# Mutating an antibody Fv against sulfur carrier protein ThiS

Target, ThiS from Verrucomicrobiota: MSIQLNGKPHPLTAPITLSALLESLGLGGKPVVAELNGQPVLPRNFPSSQIQPGDSLEIITLAAGG

Starting Fv, with heavy (HC) and light (LC) chains each numbered sequentially: VH: QVQLLQSGAELVRPGSSVKISCKASGYTSTYYLMHWVKQRPGQGLEWIGQIYFRRLRTHYNGNFRDKATLTADKSSSTAYMHLSSLTSEDSAVYFCARVSVLYLEETYWGQGTLVTVSA VL: DIQMTQSPASLSVSVGETVTITCRASENINKNLIWYQQKQGKSPQLLVYAADNLADGVPSRFSGSGSGTQYSLKINSLQSEDFGSYYCQHDWNIPITFGAGTKLEIK

All structures and binding outcomes here are computed predictions, not measurements.

## Round 1: HC V101T and LC K31N

With HC V101T and LC K31N, the design ranks lower than the starting Fv, which remains the incumbent. HC Val101, in CDR-H3, packs against the target's Val33, Pro40 and Leu42, while LC Lys31 has no stable contact. The variant cannot be placed reliably. Threonine's hydroxyl may suit that nonpolar patch poorly, though neither mutation is tested alone.

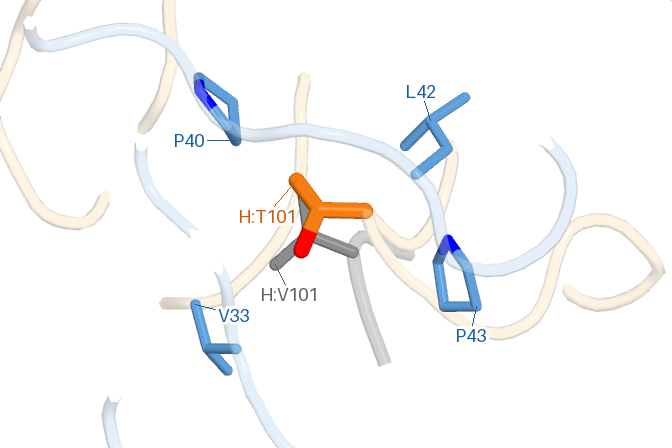
HC V101T overlaid on the earlier pose near target Val33, Pro40, Leu42 and Pro43, with the old side chain gray, the new one orange and target residues blue. Here and below, any dashes link polar atoms that lie close in one sampled model; the text counts only contacts that most of the models share.

## Round 2: HC L33F

HC L33F is predicted to be damaging and is dropped. The CDR-H1 leucine rests on target Pro40 and Leu42, whereas phenylalanine yields no dependable pose. Both are hydrophobic, so the rigid ring's size or shape is the likelier problem.

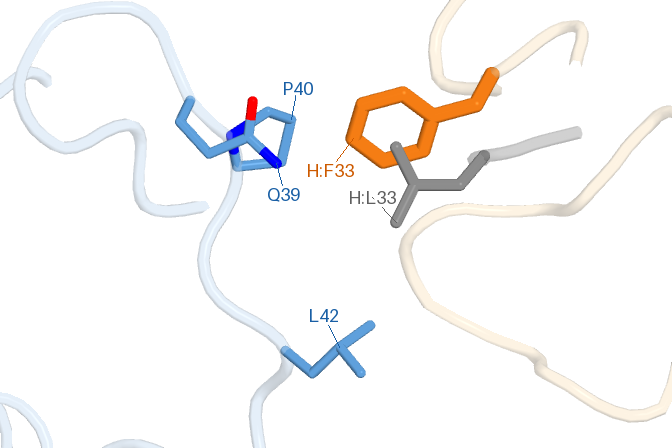
HC L33F beside target Gln39, Pro40 and Leu42.

## Round 3: HC L33I and LC Y49L

Pairing HC L33I with LC Y49L makes the modelled interaction much stronger, and this design becomes the incumbent. HC Ile33 keeps target Pro40 but lets go of Leu42. In the LC framework, Leu49 grazes target Arg44, where tyrosine had no stable contact.

HC Glu105 now packs against Arg44 and forms a salt bridge with it, while HC His59, Val101 and Leu102 lose some packing. The new charge pair may outweigh those losses, but neither mutation can be credited separately.

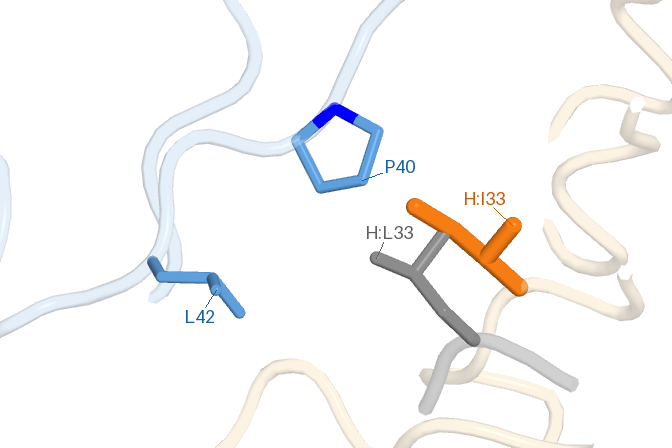
HC L33I beside target Pro40 and Leu42.

## Round 4: HC L102S and LC D91I

The combination of HC L102S and LC D91I ranks far lower and is discarded. In the incumbent, HC Leu102 only brushes target Val33, Pro43 and Leu62, while LC Asp91 in CDR-L3 forms a salt bridge with target Arg44. The variant has no reliable pose. Isoleucine cannot supply that charge pair, a plausible cost alongside serine's smaller nonpolar surface.

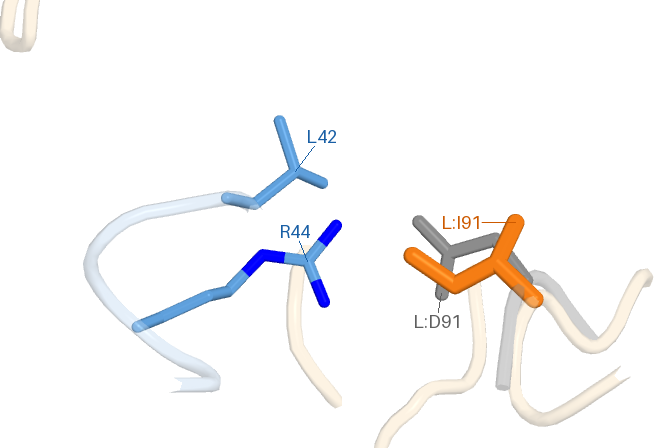
LC D91I overlaid on the earlier pose near target Leu42 and Arg44.

## Round 5: HC R57Q and HC T58I

The modelled interaction gets weaker with HC R57Q and T58I, so the incumbent stays. In CDR-H2, Gln57 packs on target Gly38 as arginine did, and position 58 has no stable contact either way. HC Leu102 even gains packing on target Leu62. These contacts do not explain the decline.

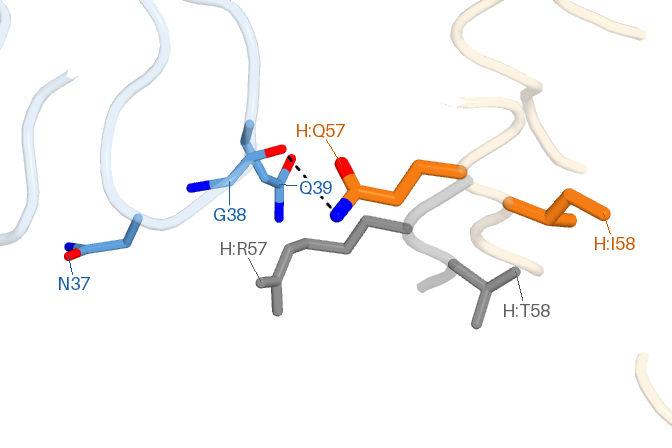
HC R57Q and T58I near target Asn37, Gly38 and Gln39.

## Round 6: HC Q50F and LC L49G

Together, HC Q50F and LC L49G are predicted to be highly damaging, and neither is kept. HC Gln50 lightly touches target Gln39, as LC Leu49 does target Arg44, but the variant's placement is uncertain. Phenylalanine could crowd the interface, and glycine could leave a gap.

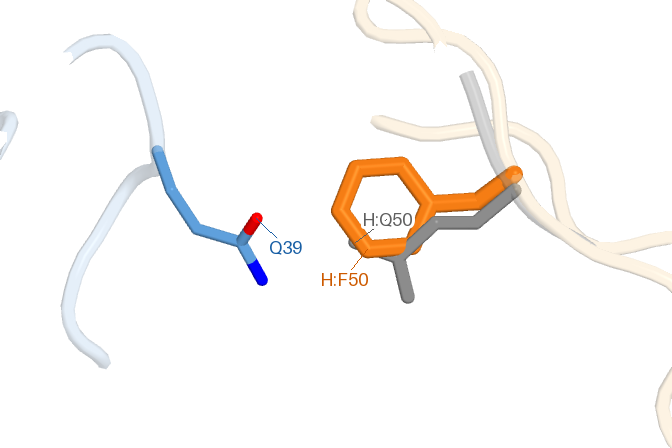
HC Q50F overlaid on the earlier pose near target Gln39.

## Round 7: HC Y52F and LC L49G

HC Y52F with LC L49G ranks far below the incumbent and is set aside. In CDR-H2, Phe52 preserves tyrosine's packing on target Glu35 and Pro40 but lacks the hydroxyl that hydrogen-bonds to Glu35. LC Gly49 loses touch with target Arg44, and HC Glu105 stops packing there. Either mutation could be responsible, and new contacts from HC Arg57 and Leu102 evidently do not compensate.

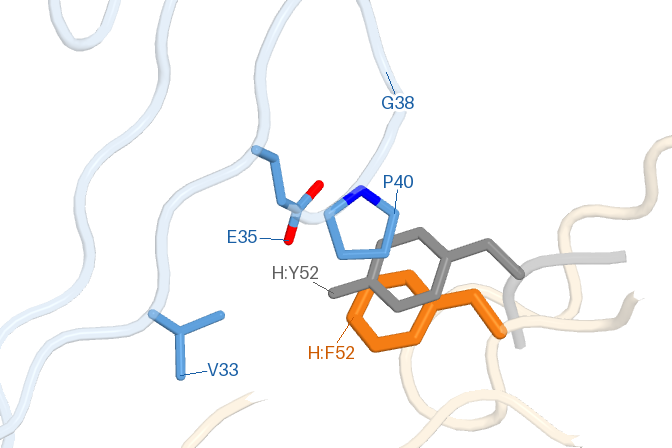
HC Y52F among target Val33, Glu35, Gly38 and Pro40.

## Round 8: HC Y103H and LC I94L

Introducing HC Y103H and LC I94L leaves the modelled interaction much weaker, and the incumbent holds. HC Tyr103 in CDR-H3 packs on target Pro43, a contact the smaller, more polar histidine does not sustain. LC residue 94 skims target Gln39 in both designs.

HC Val101 also loses target Leu42, and HC Glu105 loses its salt bridge to Arg44. Despite gains at HC Arg57 and Leu102, this suggests a less favorable seating of CDR-H3.

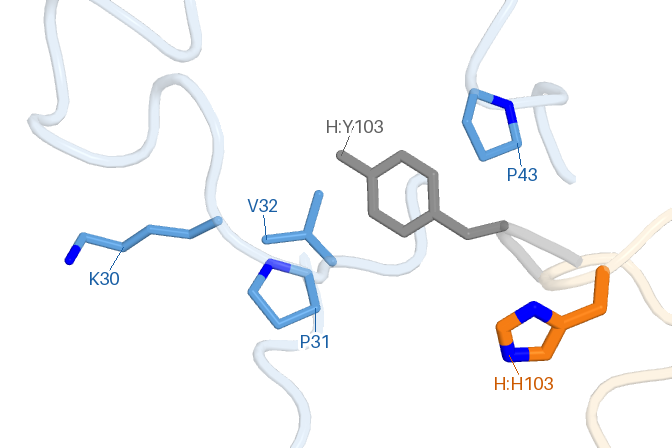
HC Y103H near target Lys30, Pro31, Val32 and Pro43.

## Round 9: HC H59L and LC N30L

A design carrying HC H59L and LC N30L ranks much lower and goes no further. HC Leu59 packs on target Gln39 but cannot make histidine's hydrogen bond, while LC residue 30 stays at the fringe of target Ser48. The HC Glu105 salt bridge to Arg44 disappears too. These polar losses may outweigh added contacts at HC Arg57, Val101 and Leu102.

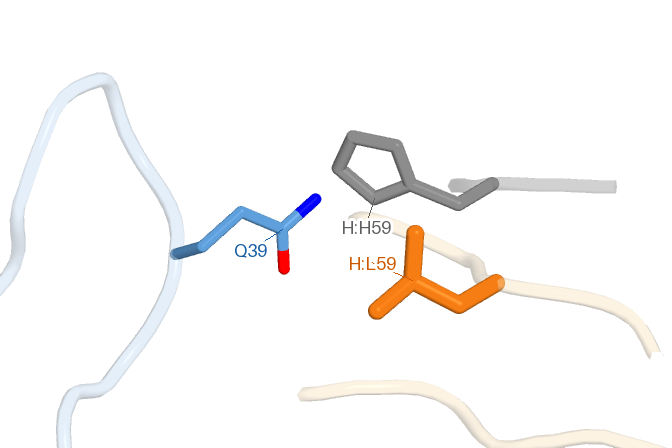
HC H59L beside target Gln39.

## Round 10: HC L104D

HC L104D is predicted to be advantageous and is carried forward. The incumbent's Leu104, in CDR-H3, has no stable target contact. Aspartate packs on target Pro43 and Arg44, hydrogen-bonds to Arg44 through its own backbone, and also bonds to the backbone of Arg44. A short polar side chain seems well suited to this approach.

HC Val101 regains target Val33, and HC Leu102 picks up Pro31 and Val32. HC Arg55 loses packing on target Glu35, and HC Glu105 loses its Arg44 salt bridge, so that bridge appears replaceable.

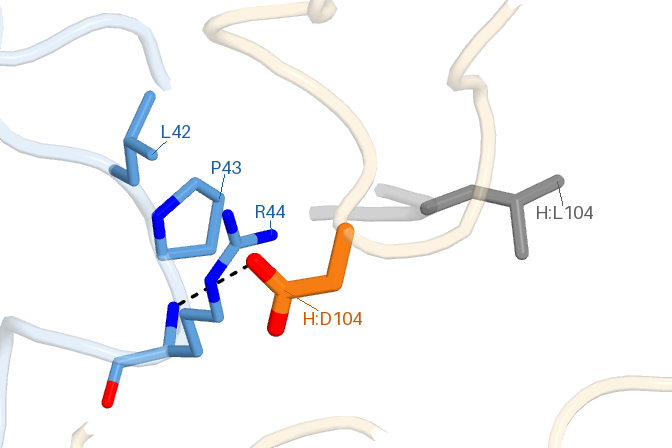
HC L104D near target Leu42, Pro43 and Arg44, with the earlier binder overlaid on the new pose.

## Round 11: LC N32L and LC I34R

LC N32L and I34R, both in CDR-L1, rank far lower as a pair and are dropped. LC Asn32 hydrogen-bonds to target Ser48, and LC Ile34 just reaches target Arg44. No trustworthy pose emerges for the variant. Leucine cannot make that hydrogen bond, and the added arginine might repel Arg44.

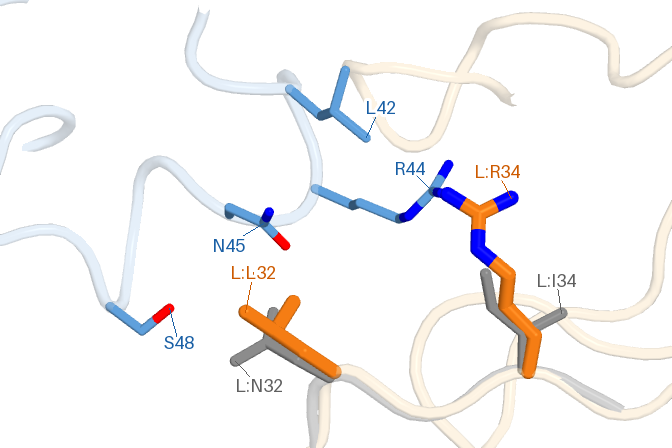
LC N32L and I34R overlaid on the earlier pose near target Leu42, Arg44, Asn45 and Ser48.

## Round 12: HC L102V and LC I94F

The modelled interaction gets stronger with HC L102V and LC I94F, giving a new incumbent. HC Val102 retains target Pro31 and Leu62 but gives up leucine's packing on Val32 and Val33. LC residue 94 has no stable contact before or after. HC Tyr31 and Arg54 lose target Ile60, and HC Asp104 loses the hydrogen bond from its own backbone. With only losses in view, the contacts leave this gain unexplained.

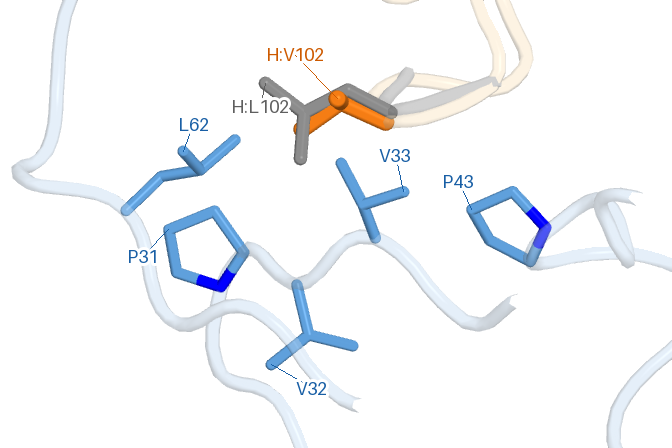
HC L102V among target Pro31, Val32, Val33, Pro43 and Leu62.

## Round 13: LC N32W and LC D91N

Combining LC N32W with D91N is predicted to be severely damaging, and the incumbent stands. LC Asn32 now hydrogen-bonds to target Asn45 and Ser48, while LC Asp91 pairs with Arg44. The variant cannot be positioned with confidence. Tryptophan may be too bulky for this polar site, and asparagine lacks aspartate's charge.

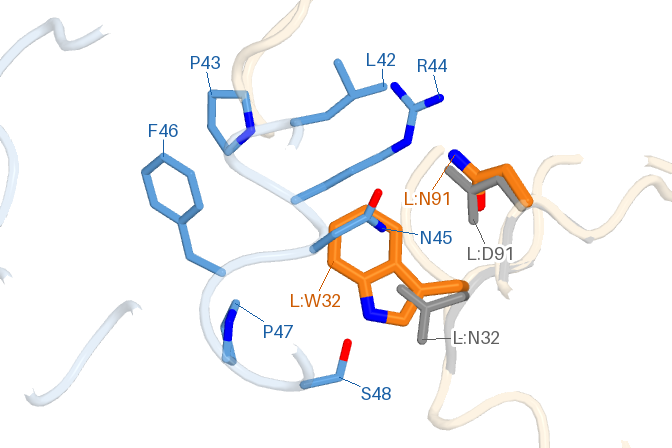
LC N32W and D91N overlaid on the earlier pose along target Leu42 to Ser48.

## Round 14: LC D91Q

On its own, LC D91Q makes the modelled interaction much weaker and is rejected. Glutamine hydrogen-bonds to target Arg44 in place of the salt bridge. LC Leu49 stops packing on Arg44, while LC Asn30 gains packing on target Ser48. This single mutation suggests that the short, charged aspartate matters, consistent with the pairs containing isoleucine or asparagine here.

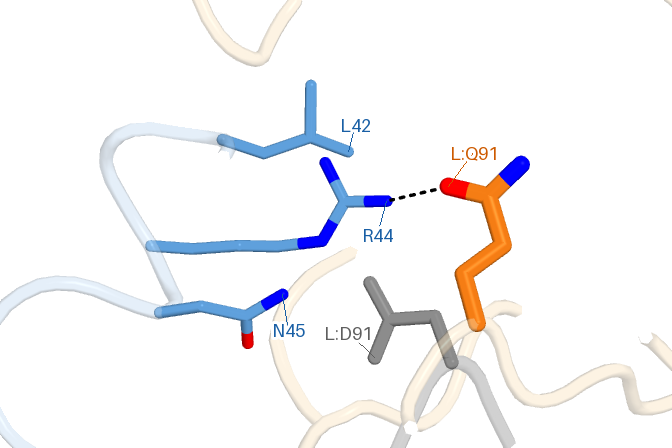
LC D91Q near target Leu42, Arg44 and Asn45.

## Round 15: HC V102L and LC N30F

The pair HC V102L and LC N30F ranks far lower, so neither is adopted. Restored HC Leu102 keeps target Leu62 but trades Pro31 for Val33. LC Phe30 packs on target Ser48, which asparagine only grazed. Valine's compact shape may fit better beside Pro31, although the second mutation clouds the comparison.

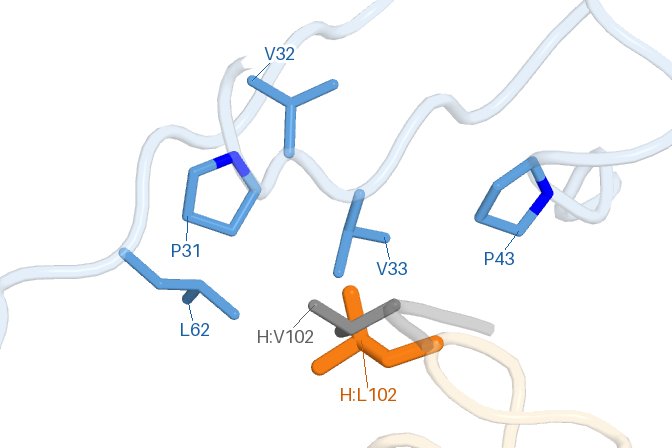
HC V102L among target Pro31, Val32, Val33, Pro43 and Leu62.

## Round 16: HC Y31V and LC I34Y

With HC Y31V and LC I34Y, the modelled interaction is far weaker, and the incumbent remains. HC Tyr31 in CDR-H1 spans target Val33 and Leu62, but valine reaches only Val33. LC Tyr34 packs on and hydrogen-bonds to target Arg44, which isoleucine merely brushed, while LC Leu49 loses its packing there. HC Arg54 regains target Ile60. Lost hydrophobic coverage or rearrangement around Arg44 could outweigh the new contacts.

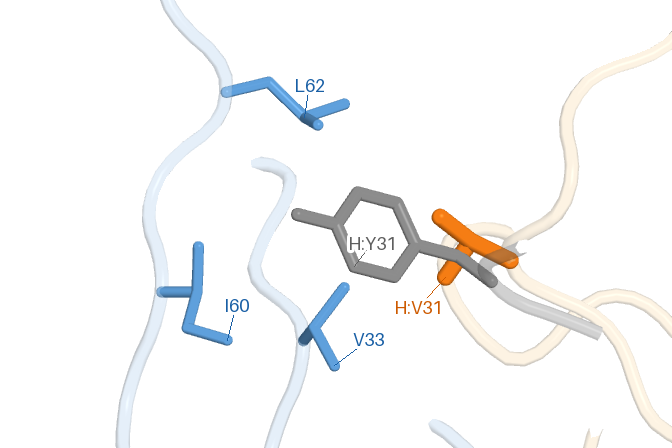
HC Y31V near target Val33, Ile60 and Leu62.

## Round 17: HC R57N and LC N30F

HC R57N with LC N30F is predicted to be tolerated, ranking about level with the incumbent, which stays. HC Asn57 keeps arginine's hydrogen bond to the backbone of target Gly38 but not its packing. LC Phe30, like asparagine, hardly reaches target Ser48. Tolerance of N30F here points toward V102L as the problem in round 15, without proving it.

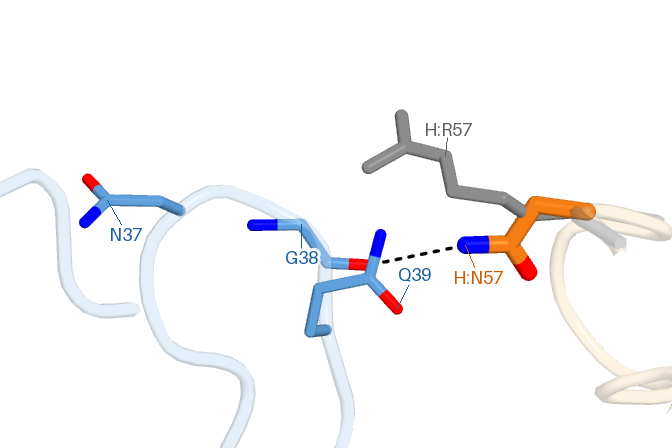
HC R57N near target Asn37, Gly38 and Gln39.

## Round 18: HC R54E and HC S100T

HC R54E together with S100T ranks much lower and is not kept. Arg54 in CDR-H2 forms salt bridges with target Glu35 and Glu58, whereas glutamate only skirts Glu35. HC residue 100 lightly touches target Leu42 either way. The pose shifts, separating HC Val102 from target Pro31 and breaking the LC Asn32 hydrogen bond to target Asn45. Repulsion between acidic groups is the likely cause, though R54E is not isolated.

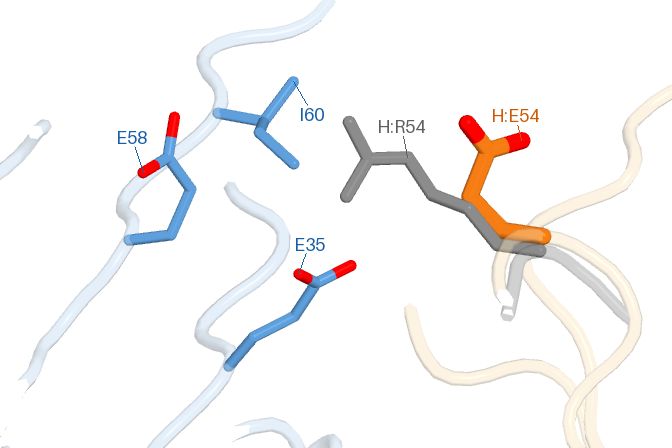
HC R54E near target Glu35, Glu58 and Ile60.

## The final design

The best design comes from round 12 and carries HC L33I, L102V and L104D with LC Y49L and I94F. It ranks far higher than the starting Fv, with a confidently predicted interface.

Final Fv: VH: QVQLLQSGAELVRPGSSVKISCKASGYTSTYYIMHWVKQRPGQGLEWIGQIYFRRLRTHYNGNFRDKATLTADKSSSTAYMHLSSLTSEDSAVYFCARVSVVYDEETYWGQGTLVTVSA VL: DIQMTQSPASLSVSVGETVTITCRASENINKNLIWYQQKQGKSPQLLVLAADNLADGVPSRFSGSGSGTQYSLKINSLQSEDFGSYYCQHDWNFPITFGAGTKLEIK

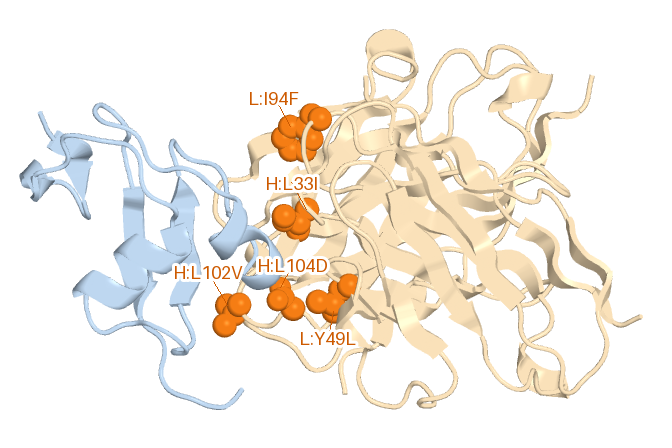
The final complex, with the target pale blue, the binder pale orange and side chains that differ from the start as orange spheres.

## What ThiS wants from a binder

The predictions favor complementary charges at two sites. Target Arg44 pairs with LC Asp91, the best-supported preference, and is flanked by HC Asp104 and LC Leu49. Target Glu35 and Glu58 pair with HC Arg54 and Arg55, with HC Tyr52 adding a hydrogen bond to Glu35.

On the nonpolar surface, the predictions favor compact branched side chains: HC Ile33 on target Pro40, HC Val101 on Val33, Pro40 and Leu42, and HC Val102 on Pro31 and Leu62. Tyrosines at HC 31 and 103 extend that coverage. A small polar residue, LC Asn32, suits target Asn45 and Ser48.

The predictions argue against phenylalanine at HC 33 and neutral replacements for LC Asp91. Less directly, because the mutations come in pairs, they disfavor an acid at HC 54, glycine at LC 49, and hydrophobic replacements for LC Asn32. Added contacts alone are a poor guide, since several variants gain them and still rank lower.